# Fitting a helical minibinder to a sorting domain

How does a small helical protein hold on to a surface where greasy side chains lie among charged groups and exposed backbone? It has to cover the nonpolar patches without leaving buried polar atoms short of partners. That is the problem posed by this target, a secretion system C-terminal sorting domain-containing protein from unclassified Elusimicrobiota. Its strands present valine, isoleucine, tyrosine and arginine, and the surrounding loops add serine, threonine, glycine and lysine.

The target sequence, which may be one domain of the protein: MSRPSVVRAASVSAVPAAADPGFSLGEVYCFPNPAKRTNPTFHIETGLADKVELRLYNTAGDIVHEKILAGQPQLIDDGQGPQYAYEYPWNVGNVGSGVYIFSMTARRGDKTLKKTGRCAVIK

The starting binder, 63 residues in three helices: MTPREFVRLLREMDRMVREIEKRGGVTAADDRRIDRFFAVLQEFGRDRPPLRDYQEFVREYLQ

Co-folded model of the target and the binder:
Amino acid sequence: MSRPSVVRAASVSAVPAAADPGFSLGEVYCFPNPAKRTNPTFHIETGLADKVELRLYNTAGDIVHEKILAGQPQLIDDGQGPQYAYEYPWNVGNVGSGVYIFSMTARRGDKTLKKTGRCAVIK
Amino acid sequence: MTPREFVRLLREMDRMVREIEKRGGVTAADDRRIDRFFAVLQEFGRDRPPLRDYQEFVREYLQ
């Protein structure tokens, strides 16, 4: 499965909180990828989660960043039709150029969704 | 692909990205090579458990 990497056009819609987007794994990626002298943004399609954990590792296995996302996802149309997503811009100011492994774990009730991938940063 | 090969490829790509930075710019050839690395690495992840224990995975490989 490929993902948008360099350029992405998207729209964000205000959606009433009463809609339940469900809880299932869609696309999980960062953009731009590679991030060339810019911060990448993680795009995480899980529907509504109680929490979404994002962990970033360098190739040696060290954790270089952790983030917990919560609350309502946004309704975003990235050219593939509207989808609920959590988006998180990762500030890469304290890491060097390299390849980073991301691990996303989302939980809602007793269900868990997981996805891993890679993000390249070129400064 | 084996876990050892996966880590080796990750480290090779990591080195390539740093070499690109040292040169001061990303060429179209660099972009294509990066895309090929991502495609190979993504194939590993399709058939493997989630990497929530990536630190243990790497430590096991290096032991």

Every structure and every effect described here is computed, not measured. All mutations are in the binder, and each variant is made from and compared with the working design, meaning the best one so far.

## Helix 1 and the end of helix 2

True or false: Arg18→Tyr strengthens predicted binding to the target.

False; predicted binding gets weaker, and the starting design stays. Arg18, in helix 1, rests against the target's loop residue Ser97. With tyrosine there, the model cannot place the binder reliably, so there are no new contacts to interpret. A rigid aromatic ring may suit this polar edge less well than a flexible, charged chain.

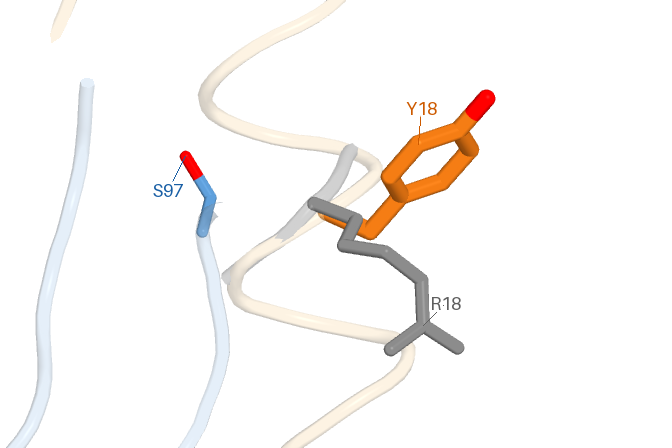
Arg18→Tyr beside the target's Ser97, with the old side chain in gray, the new one in orange and target residues in blue. Throughout, dashed lines are the polar contacts of just the one model drawn; the text goes by what most predictions agree on, which may be fewer bonds.

What happens to binding in the variant with both Pro49→Leu and Leu62→Ala?

It is predicted to go up, and both mutations enter the working design. Pro49, in helix 2, has no lasting contact with the target, whereas leucine just reaches the target's Thr116. Position 62, in the binder's tail, makes no stable contact with either side chain. Elsewhere, the binder's Asp14 gains a hydrogen bond to the target's Thr59. Leucine may steady the helix and extend the nonpolar face, but neither mutation is tried alone, so the credit belongs to the pair.

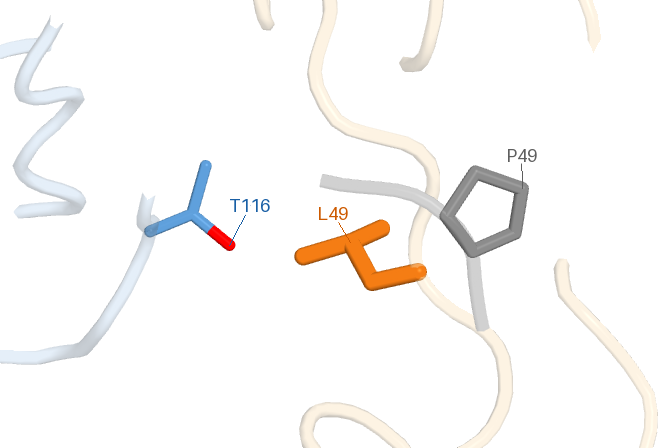
Pro49→Leu near the target's Thr116, with the old binder laid onto the new pose.

How does Glu21→Leu rate for predicted affinity: positive, negative or null?

Strongly negative, so the working design keeps glutamate. Glu21, near the end of helix 1, hydrogen-bonds to the target's Ser97 and lies against both that residue and Lys123. The leucine variant has no dependable modelled arrangement. It removes a polar partner and puts a branched, greasy group beside a polar loop, and this variant alone cannot say which matters.

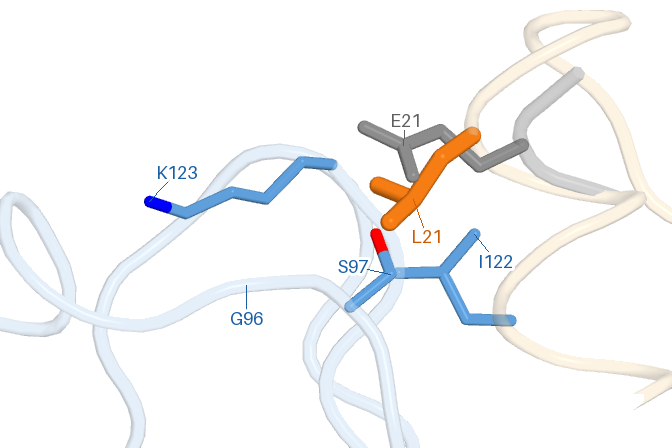
Glu21→Leu, laid onto the earlier design's pose, with the target's Gly96, Ser97, Ile122 and Lys123.

Does Val17→Ile make this a weaker predicted binder?

Not weaker; it is predicted to be stronger, and isoleucine is carried forward. Both side chains reach from helix 1 to the target's Ser97, Gly98 and Ile122. Since the partners are the same, the likely explanation is a closer fit. Isoleucine keeps valine's branched shape and adds one carbon, which could fill space next to a glycine.

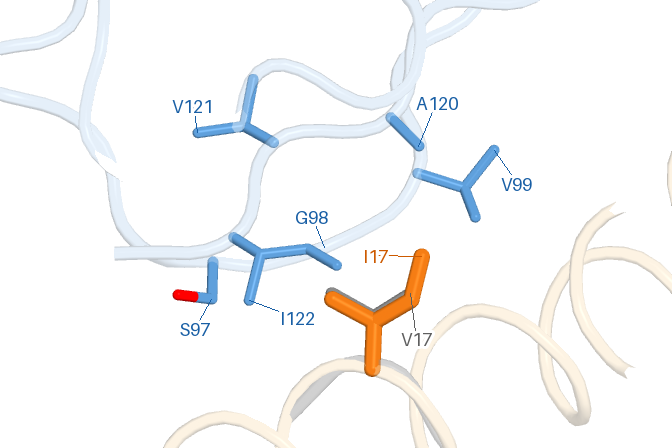
Val17→Ile among the target's Ser97, Gly98, Val99, Ala120, Val121 and Ile122.

True or false: Phe6→Trp strengthens predicted binding.

True, predicted binding improves, and tryptophan joins the working design. Either ring, early in helix 1, only grazes the target's Arg118. The new contacts appear elsewhere: the binder's Leu10 meets the target's Thr59, and the binder's Val58 meets the target's Ala60. The larger ring may act indirectly, by adjusting how the helices sit together.

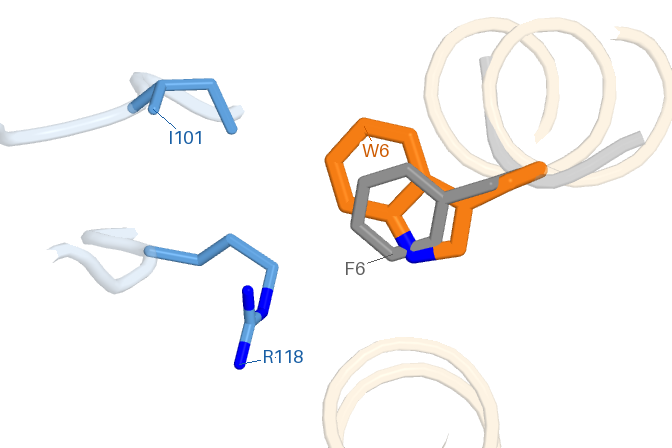
Phe6→Trp near the target's Ile101 and Arg118.

What happens to binding in the Glu21→Ala variant?

The prediction is that it goes up, and alanine is kept. Glutamate's hydrogen bond to the target's Ser97 disappears, and alanine only brushes the target's Ser97, Ile122 and Lys123. The binder's Ile17 shifts from the target's Ser97 to Ala120. At the backbone of the target's Thr59, the binder's Tyr54 regains a hydrogen bond while its Arg11 loses one.

The glutamate bond is evidently dispensable, which suggests that leucine's trouble is its branched, nonpolar bulk. A small residue that favors helices may let this end settle more comfortably.

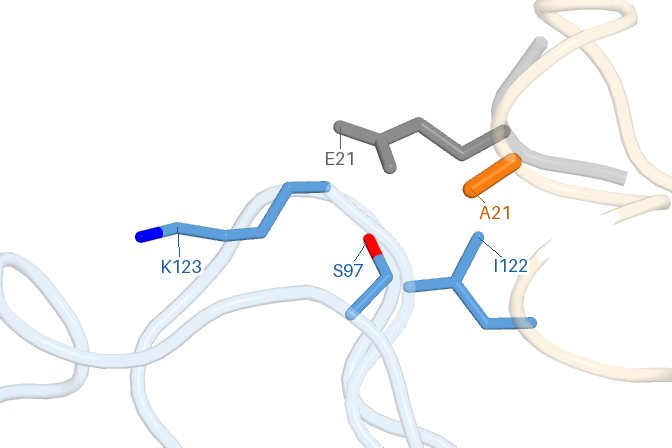
Glu21→Ala beside the target's Ser97, Ile122 and Lys123.

## Along helix 2

Is Arg32→Ala positive, negative or null for predicted affinity?

Negative, and arginine stays. Neither side chain at this helix 2 position keeps in contact with the target. The binder's distant Pro50 loses touch with the target's Lys114, but the contacts do not explain why. Arg32 may help stabilize the binder itself.

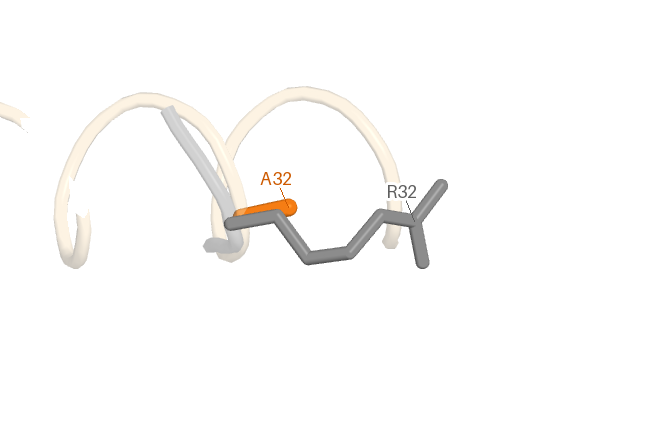
Arg32→Ala, with no target residue close enough to be drawn.

Would Phe38→Tyr be expected to weaken binding?

Yes, the predicted binding is weaker, so phenylalanine remains. Phe38, in the middle of helix 2, lies against the target's Asn33 and Arg118. Tyrosine keeps those neighbors and adds hydrogen bonds to Asn33 and to the backbone of the target's Ala120. The binder's Arg11 and Asp53 also gain hydrogen bonds, to the target's Thr59 backbone and Tyr57 respectively.

More hydrogen bonds need not mean a better design. A buried hydroxyl must give up its water and find room, and here that cost may exceed the return.

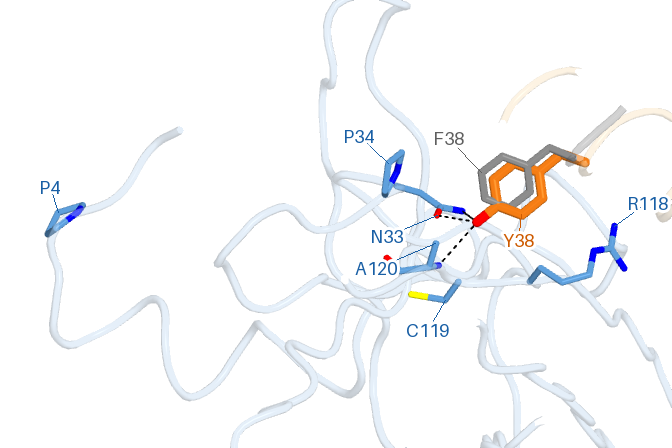
Phe38→Tyr among the target's Pro4, Asn33, Pro34, Arg118, Cys119 and Ala120.

## The face against Thr59 and Val99 of the target, and its flanks

True or false: Asp14→Met strengthens predicted binding.

False; predicted binding gets much weaker, and the mutation is dropped. Asp14, in the middle of helix 1, nestles against the target's Thr59 and Val99, hydrogen-bonding to the threonine and to the valine's backbone. With methionine, the model finds no trustworthy placement for the binder. A long, nonpolar side chain cannot replace those bonds and would probably leave the target's polar groups unsatisfied.

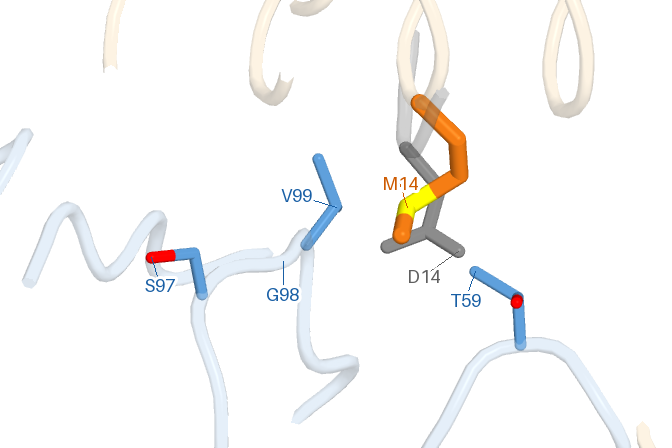
Asp14→Met near the target's Thr59, Ser97, Gly98 and Val99.

What happens to binding in the Arg18→Pro variant?

It is predicted to fall sharply, and arginine stays. By now Arg18 only skims the target's Ser97 and Gly98, while proline sits against Ser97. The binder's Ile17 moves from the target's Ala120 back to Ser97, and its Pro50 leaves the target's Lys114, although the binder's Arg11 and Phe38 gain contacts.

Proline lacks the backbone hydrogen that a helix needs, so it probably distorts helix 1 next to Ile17. Together with the tyrosine result, this suggests that position 18 suits a flexible, polar helix former.

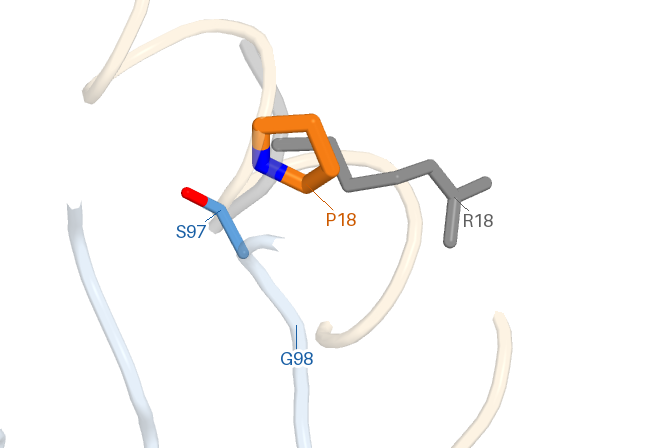
Arg18→Pro beside the target's Ser97 and Gly98.

How do Asp31→Tyr and Tyr54→Pro together rate for predicted affinity?

Strongly negative, and neither is kept. Asp31, in helix 2, forms a salt bridge with the target's Lys36. Tyrosine instead leans on the target's Lys36 and Ile122 and hydrogen-bonds to its Arg37. The binder's Ile20 and Val26 lose their hold on Ile122 and Lys36, so the ring may be displacing its own neighbors.

In helix 3, Tyr54 covers the target's Tyr57, Gly61 and Ile101 and hydrogen-bonds to the backbone of its Thr59. Proline keeps Tyr57 and Ile101 and reaches the target's Ser103, but gives up Gly61 and the hydrogen bond. Either mutation, or both, could account for the drop.

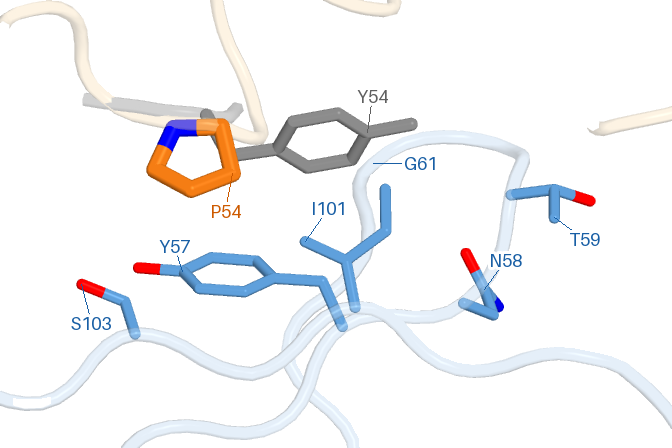
Tyr54→Pro among the target's Tyr57, Asn58, Thr59, Gly61, Ile101 and Ser103.

Does Leu10→Trp make for a weaker binder in the model?

Yes, a much weaker predicted binder, so leucine is retained. Leu10, in helix 1, fits among the target's Thr59, Ile101 and Arg118. Tryptophan leaves Arg118, spreads onto the target's Asn58 and Val99, and hydrogen-bonds to the Val99 backbone. Meanwhile the binder's Asp14 loses its hydrogen bond to Thr59 and its close fit against Val99, and the binder's Ile17 leaves the target's Ala120. The large ring seems to win its contacts by crowding the aspartate one turn away.

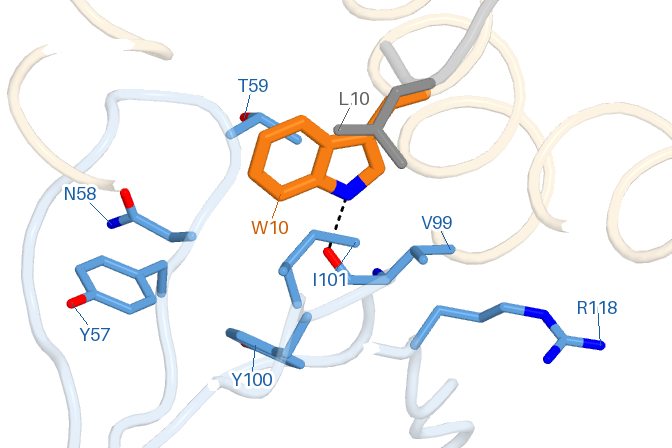
Leu10→Trp among the target's Tyr57, Asn58, Thr59, Val99, Tyr100, Ile101 and Arg118.

## Helix 3 and its neighbors

True or false: Gly45→Asp combined with Tyr54→Pro strengthens predicted binding.

False; predicted binding is essentially unchanged, and the working design stands. Gly45, in helix 2, hardly reaches the target's Thr116, whereas aspartate forms a salt bridge with the target's Arg118. Proline at 54 again keeps the target's Tyr57 and Ile101 but loses Gly61 and the bond to the Thr59 backbone. The binder's Arg59 gains a salt bridge with the target's Asp62, and the binder's Pro50 leaves the target's Lys114.

The new charge pairs may offset the loss of tyrosine, though neither mutation is isolated. Proline at 54 is at least tolerable in this company.

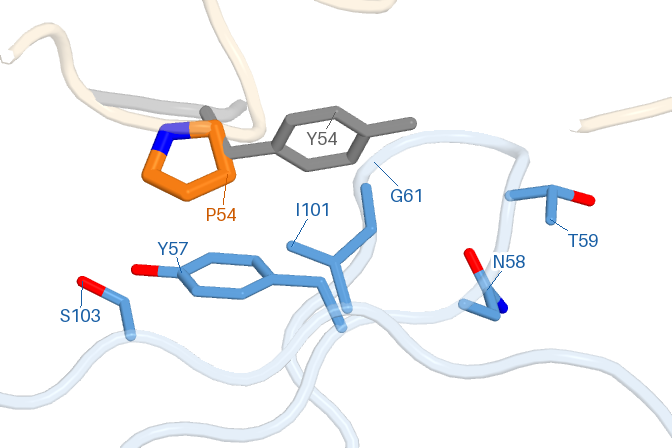
Tyr54→Pro with the target's Tyr57, Asn58, Thr59, Gly61, Ile101 and Ser103.

What happens to binding in the Gln55→Asn variant?

It is expected to go down, so glutamine stays. From helix 3, Gln55 hydrogen-bonds to the backbone of the target's Gly61. Asparagine still touches Gly61 but loses the bond, even as the binder's Arg11 gains one to the target's Thr59 backbone. The same amide on a chain one carbon shorter probably cannot reach the right position.

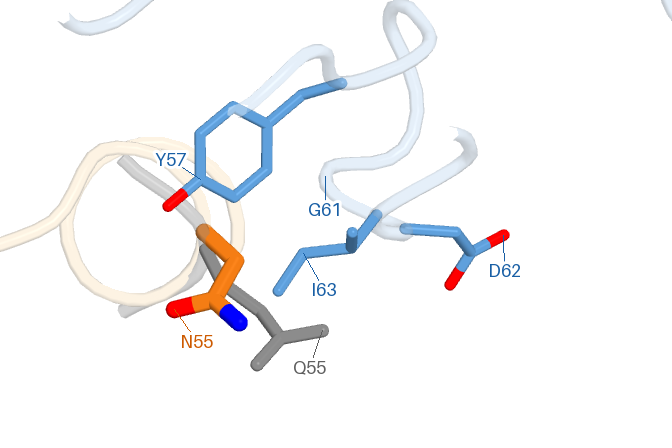
Gln55→Asn near the target's Tyr57, Gly61, Asp62 and Ile63.

Is Asp14→Asn positive, negative or null for predicted affinity?

Negative, and aspartate is kept. Asparagine preserves the fit against the target's Thr59 and Val99 and the bond to the Val99 backbone, but the hydrogen bond to Thr59 goes. The binder's Pro50 also leaves the target's Lys114. The penalty is milder than with methionine, which suggests that a short polar side chain does part of the job and a carboxylate, accepting hydrogen bonds at both oxygens, does it better.

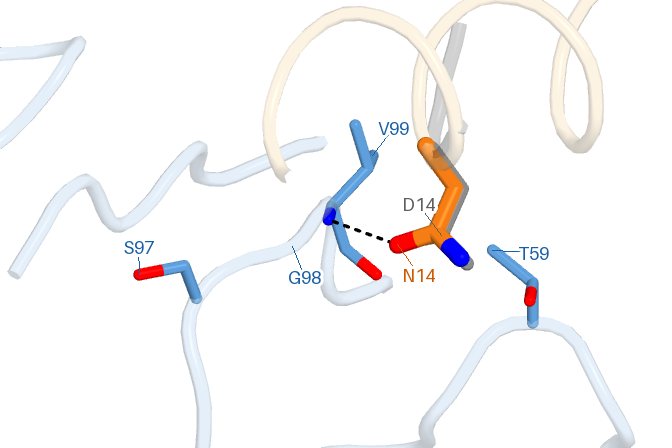
Asp14→Asn near the target's Thr59, Ser97, Gly98 and Val99.

Would Leu41→Ala leave the binder with a weaker predicted hold?

Yes, the predicted hold is weaker, and leucine remains. Both side chains in helix 2 touch the target's Arg118, but alanine offers less surface. The binder's Ile17 and Phe38 pick up the target's Ser97 and Ala120 respectively, while its Leu10 loses contact with the target's Thr59 and its Asp14 loses the hydrogen bond there. Leucine's bulk may help prop the binder in position.

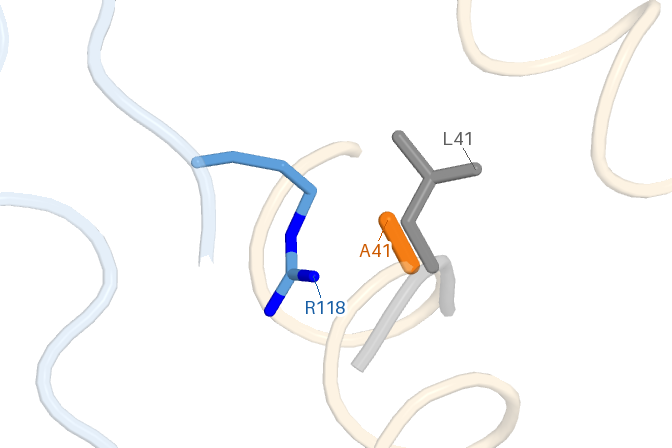
Leu41→Ala beside the target's Arg118.

True or false: Asp31→Tyr combined with Gln55→Arg strengthens predicted binding.

False; predicted binding gets weaker, and neither mutation is adopted. Tyrosine at 31 trades the salt bridge with the target's Lys36 for contact with its Pro34. Arginine at 55 loses the bond to the target's Gly61 backbone and only brushes Tyr57, Gly61 and Ile63. The binder's Ile20, Leu41 and Leu49 also come away from the target's Ile122, Arg118 and Thr116 respectively. Both variants containing Tyr31 fare poorly, which hints that the salt bridge matters, but each carries a second mutation.

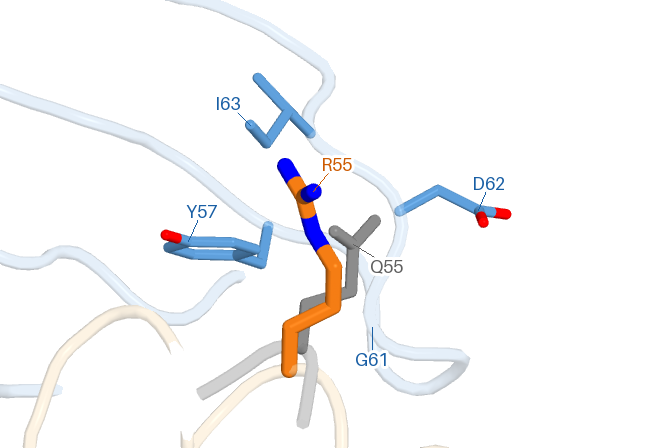
Gln55→Arg near the target's Tyr57, Gly61, Asp62 and Ile63.

## The whole interface

Which design comes out best overall?

It is the one carrying Phe6→Trp, Val17→Ile, Glu21→Ala, Pro49→Leu and Leu62→Ala. It is predicted to bind far better than the starting design, and its interface is modelled with confidence.

Its sequence: MTPREWVRLLREMDRMIREIAKRGGVTAADDRRIDRFFAVLQEFGRDRLPLRDYQEFVREYAQ

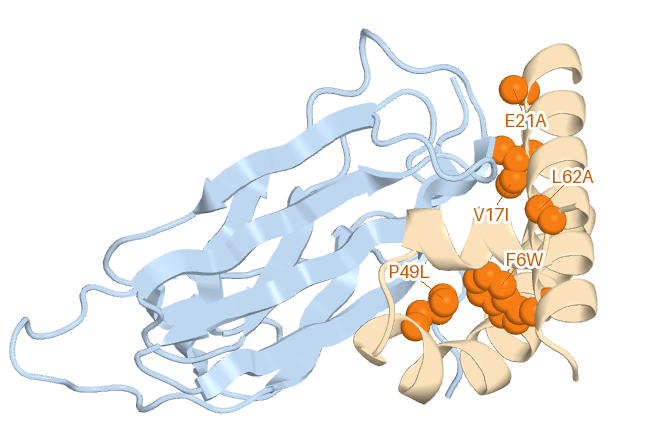
The whole final complex, with the target in pale blue, the binder in pale orange and the side chains that differ from the start as orange spheres.

What does this target want from a binder?

The predictions favor a close-fitting nonpolar face with precisely placed polar groups. On helix 1, that means the binder's Leu10 against the target's Thr59, Ile101 and Arg118, Met13 against Val99, and Ile17 and Ile20 against Ile122. Among them, Asp14 supplies a short carboxylate for the target's Thr59 and Val99 backbone. At the margins, the predictions favor tryptophan at 6, arginine at 18 and a small alanine at 21.

On helix 2, they favor the binder's nonpolar Phe38 and Leu41 against the target's Arg118, and keeping Arg32 although it lies away from the target. On helix 3, Gln55 has the length to reach the target's Gly61 backbone. The binder's Asp31 with the target's Lys36, Leu49 with Thr116, and Tyr54 with Tyr57, Ile101 and the Thr59 backbone also belong to the modelled interface, though their separate worth is untested.

The predictions argue against a large ring at 10 or 18, leucine at 21, proline at 18, a hydroxyl at 38, a shorter side chain at 41 or 55, and loss of the carboxylate at 14. A new contact is not enough in itself, and it needs to be weighed against whatever it displaces.